# Nanobody designs against a Mclasvirinae DUF4258 domain-containing protein

A strand lysine lay at the heart of the site on this DUF4258 domain-containing protein from Mclasvirinae, with an arginine on one side and a tyrosine and tryptophan on the other. All structures here were modeled, and the effects on binding are estimates that no experiment has tested.

Target sequence: MLYRITHHKHLHGDEYAIDGRTVHENLSERAAIRQLQQIAISYTAGGWTTRIDGYVLTASIKGGAIKTLYRVYAQD

Starting nanobody (VHH): QVQLQESGGGLVQAGGSLRLSCAASGSISSDSDMTWYRQAPGKQREWVATMLDSGRIKYASSVEGRFTLSRDNAKNTVYLQMNSLKPEDTAVYYCNLEYGVRAYWGQGTQVTVSS

Folding the sequences together gives this model.
């Protein structure tokens, strides 16, 4: 089973899914989770508040209404 | 490495207009999201507007109808046209670029709206 990571944005309280773009693909599950952790480290170093919950990384600026998400998906 | 340069801030009377620019250095494709934030003294940073790589644009309700985002892809530049400015729009305006798996910040440009 191969996995991809997609990038999305969410407005706080907004149910509109903003179209994502693929930023990594053809990863094993372990590699995808490791990459999600590396992205979180990079965003945290840039001053973002980050949280990983399973397959989803959420990054936001404190007090901001919009969030950045990275999601791990199975490719097939 | 990507660097962002903001420009166009300044002092303006209420009801006036300014156009902010955020120029990205380097070869950045349209596969990027550009977001404006602002921060007034003593307040939390506030989201203003976002242009997604698809071209979709979202505005905060406080600025919708008055502010307009546009992009010049040949120049790797996003513009924030600010019309009908109010004293409440006084803030440092920051642009943020998300490209690949990284995020980049500009240094900010001061906008001051006098009554």
């Amino acid at each position: 089973m191969l996995y991809r990571i997609t990038h999305h944005k969410h407005l706080h309280g907004d149910e509109y899914a903003i179209d994502g773009r693929t930023v990594h693909e053809n990863l094993s599950e372990r590699a995808a989770i490791r990459q999600l952790q590396q992205i979180a480290i990079s965003y945290t170093a840039g001053g973002w508040t980050t949280r990983i919950d399973g397959y989803v990384l959420t990054a936001s600026i404190k007090g901001g209404a919009i969030k950045t998400l990275y999601r791990v998906y199975a490719q097939d | 490495q990507v660097q962002l340069q903001e420009s166009g801030g300044g002092l303006v009377q209420a009801g006036g207009s300014l156009r902010l620019s955020c120029a990205a250095s380097g070869s950045i494709s349209s596969d990027s999201d550009m977001t404006w934030y602002r921060q007034a003294p003593g307040k939390q940073r506030e989201w203003v507007a976002t242009m997604l790589d698809s071209g979709r644009i979202k505005y905060a309700s406080s600025v919708e109808g008055r502010f307009t985002l546009s992009r010049d892809n040949a120049k790797n530049t996003v513009y924030l046209q600010m019309n009908s400015l109010k004293p409440e729009d006084t803030a440092v305006y920051y642009c943020n670029l998300e490209y690949g798996v990284r995020a980049y910040w500009g240094q900010g440009t001061q906008v001051t709206v006098s009554s």

Numbering is sequential along each chain and follows no antibody scheme. In the starting model, binder Glu98 in CDR3 formed a salt bridge with target Lys9, while binder Asp33 and Asp53 paired with target Arg21. The framework rested against target Leu11, Trp48, Ile61 and Ile66. Every mutation was made in the binder and judged against the baseline, the best design up to that point.

Design 1. S54N/V101T made predicted binding much weaker. In CDR3, Val101 had packed on target Val23 and Ile39; threonine kept both and reached Tyr70, but brought a hydroxyl into a largely nonpolar patch, a possible cost. Position 54 in CDR2 went from no steady contact to grazing target Tyr16. Binder Glu98 also lost its backbone hydrogen bond to target Arg21.

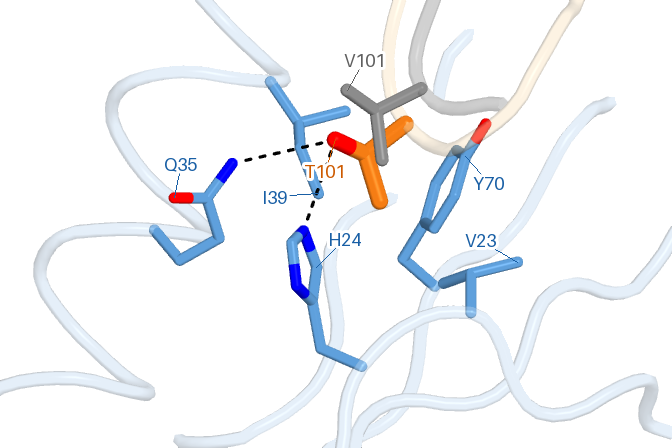
V101T is shown with target Val23, Ile39 and Tyr70, with the old side chain gray, the new one orange and target residues blue. Dashes in these pictures mark polar contacts in a single prediction; the discussion ignores those that don't recur across predictions.

Design 2. K58R/E98D was strongly disfavored by the calculation, which found no reliable pose. Besides its salt bridge, Glu98 had hydrogen-bonded to target His7, Tyr43 and Thr68. Aspartate keeps the charge but is a carbon shorter and may not have reached these partners. Lys58 in CDR2 had only brushed target Asp14 and Tyr16, though its replacement could have contributed.

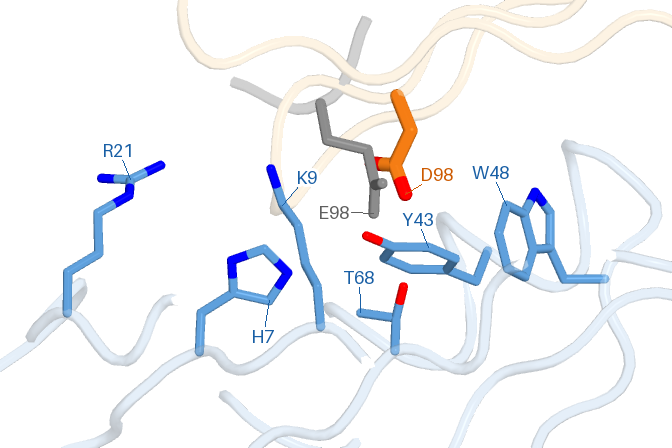
E98D is shown with target His7, Lys9, Tyr43 and Thr68.

Design 3. L52Y/R56M/G100M underperformed badly in silico and could not be placed with confidence. Leu52 in CDR2 had lain against target Lys9 and Ile18, where a tyrosine ring may have been too bulky. Arg56 and Gly100 had made only marginal contact.

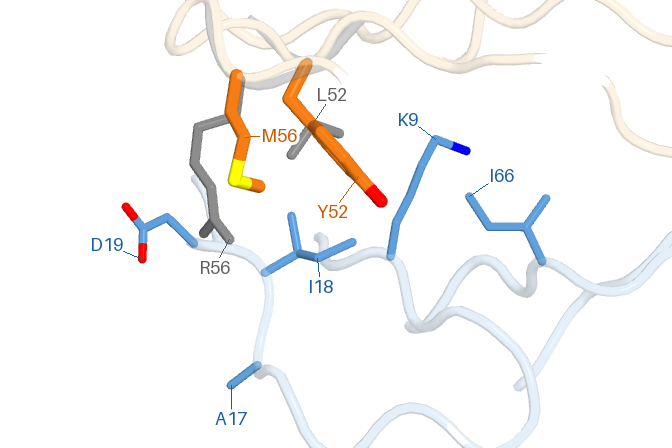
L52Y/R56M is laid onto the earlier pose beside target Lys9, Ala17 and Ile18.

Design 4. G100R/V101M/R102M made predicted binding stronger and became the baseline. Met101 kept valine's contacts with target Val23 and Ile39 and extended to His24 and Gln35. Its long, flexible, nonpolar side chain plausibly covered this patch better, although it was never tested alone. Positions 100 and 102 stayed peripheral, and binder Asp53 traded its salt bridge with target Arg21 for simple packing.

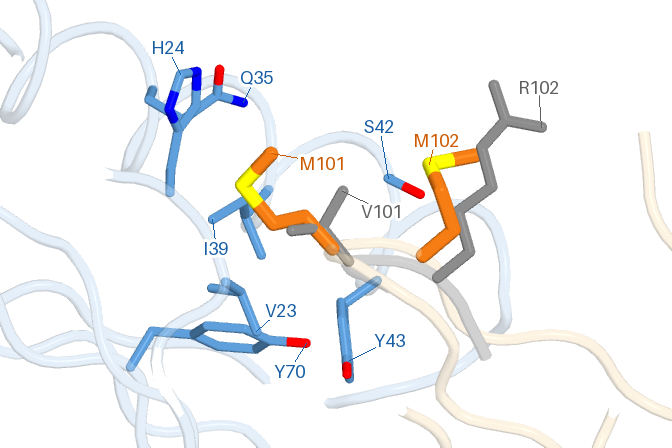
V101M/R102M is shown with target Val23, His24, Gln35, Ile39 and Tyr43.

Design 5. With D31L/D33E/L52S, predicted binding was far weaker and the pose uncertain. In the new baseline, Asp33 in CDR1 had hydrogen-bonded to target His7, packed on Lys9 and paired with Arg21; the longer glutamate may have misplaced that charge. Leu52's nonpolar side chain was also removed, as was Asp31's charge at the edge of target Arg21.

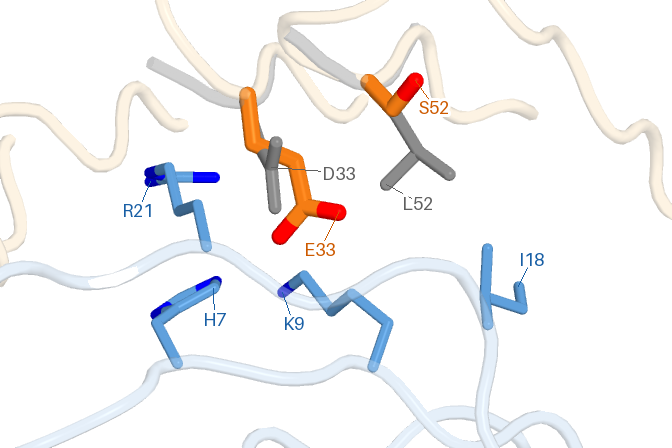
D33E/L52S is laid onto the earlier pose beside target His7, Lys9, Ile18 and Arg21.

Design 6. The calculation heavily disfavored D33W/D53N/R56K. Trp33 spread over target His7, His8, Lys9 and Asp19 but gave up aspartate's hydrogen bond and salt bridge. Lys56 kept neither Arg56's packing on target Ile18 nor its salt bridge with Asp19. Asn53 added a backbone hydrogen bond to Asp19, but the new contacts apparently could not replace the lost charge pairs.

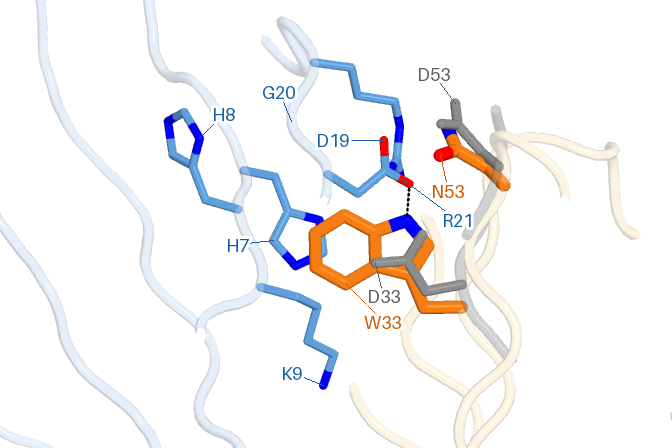
D33W/D53N is shown with target His7, His8, Lys9, Asp19 and Arg21.

Design 7. D53A/N96L underperformed by a wide margin in silico. Ala53 still lay against target Arg21, and Leu96 in CDR3 packed on target Trp48, which asparagine had only skimmed. Elsewhere, salt bridges formed with target Lys9 and Asp14, but binder Arg45 and Trp47 lost hold of target Ile61 and Leu11. The better local packing may have unsettled the framework.

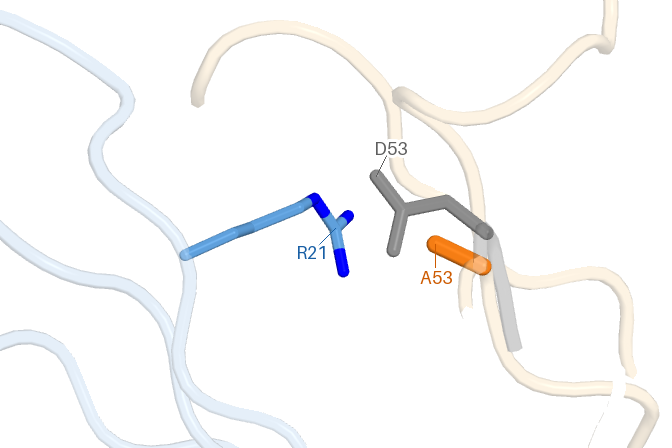
D53A is shown with target Arg21.

Design 8. S32Q/A103G sharply weakened predicted binding. Ala103 in CDR3 had nestled against target Tyr43 and Trp48, whereas glycine merely grazed Ser42 and Tyr43. Position 32 in CDR1 remained at the fringe of target Arg21, so the likelier cause was the missing methyl group, perhaps with a more flexible backbone.

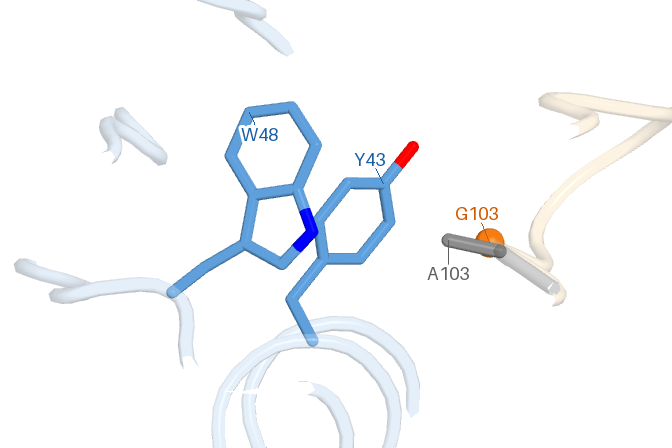
A103G is shown with target Tyr43 and Trp48.

Design 9. D31E/A103K was strongly disfavored by the calculation and gave no convincing complex. Lysine put a long, charged side chain where alanine had fitted against target Tyr43 and Trp48, near the already positive Lys9. Crowding or repulsion seemed more likely than an effect of lengthening Asp31, which had scarcely met target Arg21.

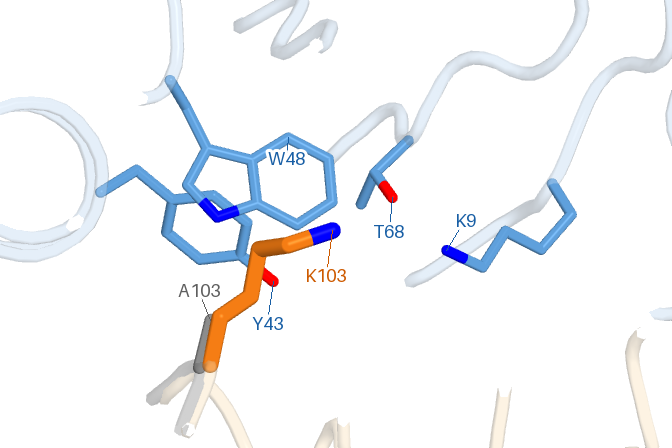
A103K is laid onto the earlier pose beside target Lys9, Tyr43 and Trp48.

Design 10. Predicted binding was much weaker for D53G/E98G, with no dependable pose. Gly98 had no side chain to pair with target Lys9 or hydrogen-bond to Tyr43 and Thr68. That was probably the larger loss, although Gly53 also removed a side chain that had rested on target Arg21.

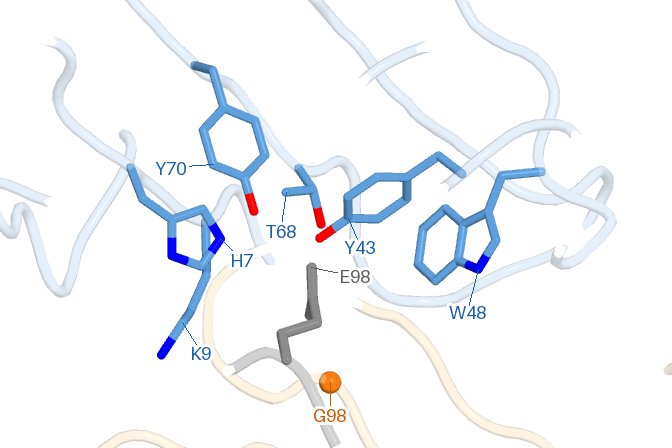
E98G is shown with target His7, Lys9, Tyr43 and Thr68.

Design 11. D33Q/S54R/E98Q fell far below the baseline in silico, and its placement was unresolved. Glutamines can hydrogen-bond but cannot replace the salt bridges of Asp33 and Glu98 with target Arg21 and Lys9. The result suggested that charge mattered here, although Ser54, hydrogen-bonded to target Asp19, was replaced too.

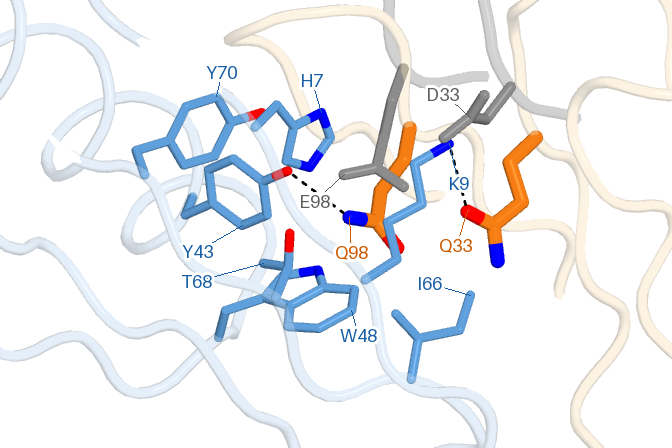
D33Q/E98Q is shown with target His7, Lys9, Tyr43 and Thr68.

Design 12. S32F/N96Y made predicted binding far weaker. Neither ring found a partner: Phe32 lost serine's faint contact with target Arg21, and Tyr96, like asparagine, only skimmed Trp48. The nanobody shifted, perhaps to accommodate the bulk. Its Asp33 switched salt bridges from target Arg21 to Lys9, and its Tyr37 and Arg45 left target Ile61.

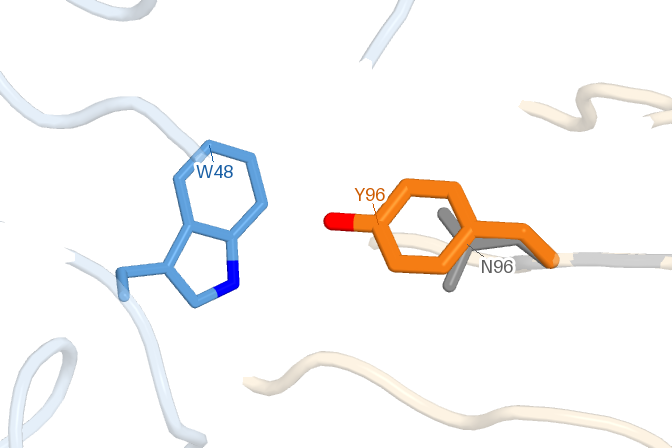
N96Y is shown with target Trp48, with the old binder laid onto the new pose.

Design 13. L52D/R56K/E98L was heavily disfavored by the calculation, leaving no trustworthy pose. Leucine could supply none of Glu98's polar bonds around target Lys9. Asp52 replaced a nonpolar contact with target Lys9 and Ile18 with a charge, and Lys56 lacked the guanidinium group that had paired with target Asp19. Any of these could have contributed.

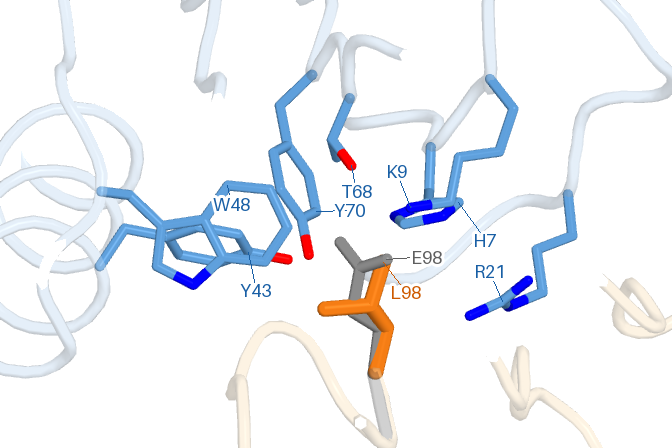
E98L is laid onto the earlier pose beside target His7, Lys9, Tyr43 and Thr68.

Design 14. N96G/A103G greatly underperformed in silico, with no well-defined complex. As in design 8, the methyl group against target Tyr43 and Trp48 was gone. Asn96 had hardly touched Trp48, but glycines at both positions may have left CDR3 too floppy to present Glu98.

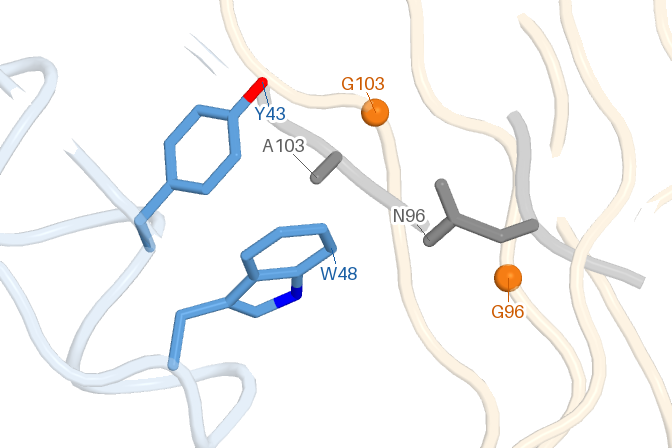
N96G/A103G is shown with target Tyr43 and Trp48.

Design 15. D53S/A103S was favored by the calculation and carried forward as the baseline. Ser103 preserved alanine's packing on target Tyr43 and Trp48 and added a hydrogen bond to Trp48. Ser53 hydrogen-bonded to target Arg21, where aspartate had only packed. Small hydroxyl groups seemed to add polar bonds without crowding, though the credit could not be divided between them.

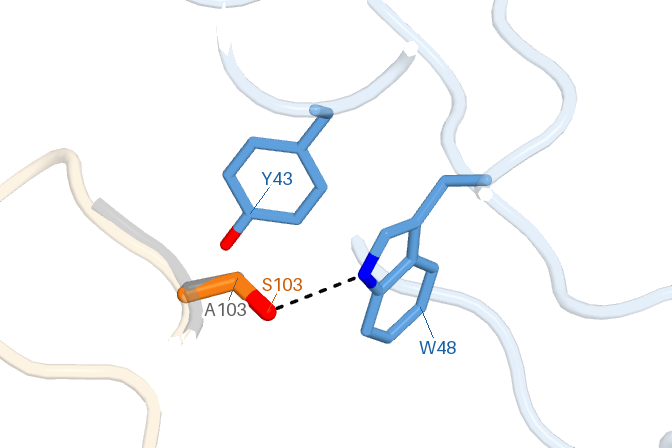
A103S is shown with target Tyr43 and Trp48.

Design 16. S32Y/S54T/M102R left predicted binding essentially unchanged, and the baseline was kept. Thr54 retained serine's hydrogen bond to target Asp19. Tyr32 stayed marginal to target Arg21, as did Arg102 to Ser42, Tyr43 and Tyr70, while binder Arg100 lost a backbone hydrogen bond to Tyr70. The tolerated return to Arg102 hinted that Met102 had contributed little in design 4.

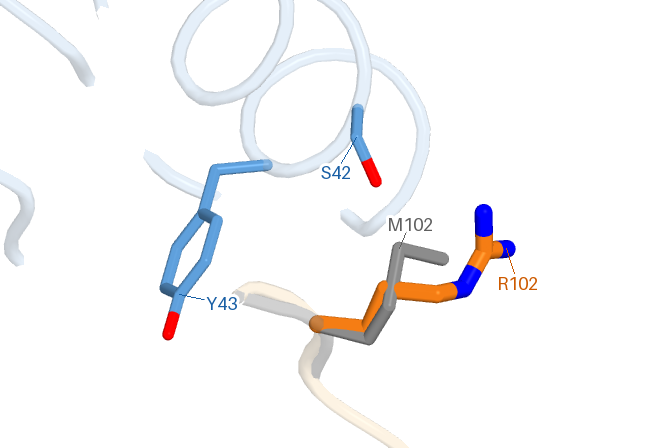
M102R is shown with target Ser42 and Tyr43.

Design 17. E98A/R100G/S103A made predicted binding much weaker, and no pose was credible. Gly100 and Ala103 had both been compatible with the starting complex, which pointed to Ala98 as the main cause. It could not maintain glutamate's bonds to target His7, Lys9, Tyr43 and Thr68. The Ser103 hydroxyl that had engaged target Trp48 was removed as well.

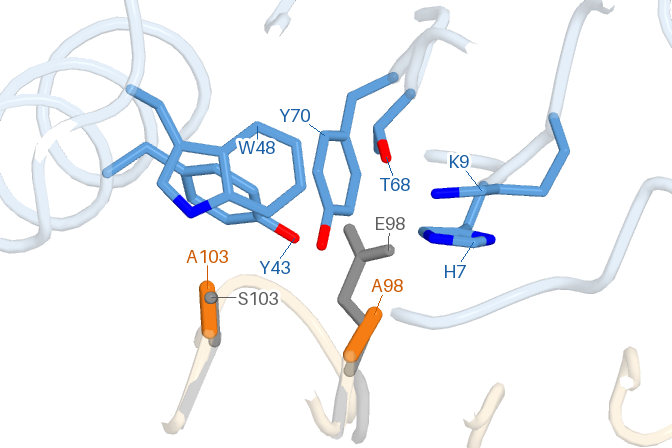
E98A/S103A is laid onto the earlier pose beside target Lys9, Tyr43, Trp48 and Thr68.

Design 18. S32N/L52G/S53R outperformed the baseline in silico and replaced it. The contacts did not readily explain this. Asn32 had no steady partner, Gly52 gave up leucine's packing on target Lys9, Ile18 and Asp19, and Arg53 traded a hydrogen bond for packing against target Arg21 despite their like charges. Binder Ser54 and the Glu98 backbone also lost hydrogen bonds. However, binder Thr50 now packed on target Lys9 and Ile18, and binder Trp47 on target Gly64, so glycine may have let these neighbors settle closer.

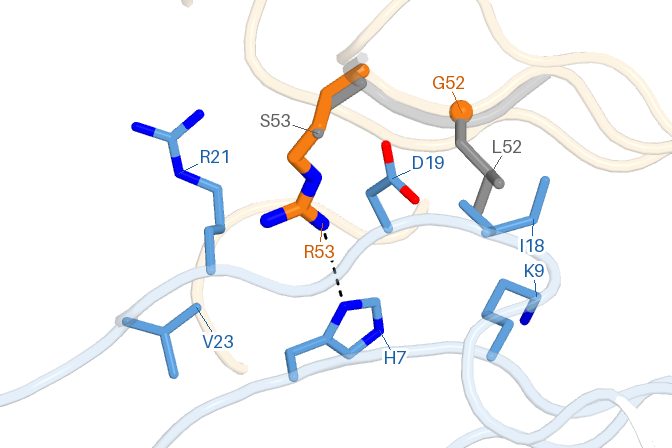
L52G/S53R is shown with target Lys9, Ile18, Asp19 and Arg21.

Design 18 was the best overall, with a confidently modeled interface and far stronger predicted binding than the start. It carried S32N/L52G/D53R/G100R/V101M/R102M/A103S.

Final nanobody: QVQLQESGGGLVQAGGSLRLSCAASGSISSDNDMTWYRQAPGKQREWVATMGRSGRIKYASSVEGRFTLSRDNAKNTVYLQMNSLKPEDTAVYYCNLEYRMMSYWGQGTQVTVSS

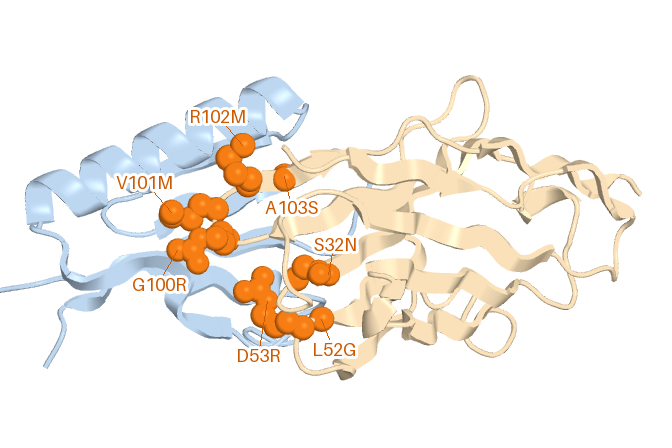
The final complex is shown with the target pale blue, the binder pale orange and side chains that differ from the start as orange spheres.

Above all, the predictions favored a glutamate at binder position 98, pairing with target Lys9 and hydrogen-bonding to His7, Tyr43 and Thr68. Every design that shortened, neutralized or removed this side chain lost a reliable pose, though each carried other mutations. Around it, the models favored a small residue, preferably serine, at 103 against target Tyr43 and Trp48, and methionine at 101 over target Val23 and Ile39.

They also favored keeping Asp33 beside target Lys9. In the final model, binder Asp31 paired with target Arg21, Arg56 with target Asp14 and Asp19, and Lys58 with target Asp14. Framework Tyr37, Arg45, Trp47 and Trp105 covered the nonpolar surface of target Leu11, Trp48, Ile61 and Ile66. Positions 32 and 102 appeared permissive, while Gly52 and Arg53 were supported only in combination.

The calculations argued, always from combined mutations, against replacing Glu98, Asp33 or Arg56, against glycine or lysine at 103, and against exchanging Asn96 for glycine or a bulkier residue, since added bulk there coincided with lost framework packing.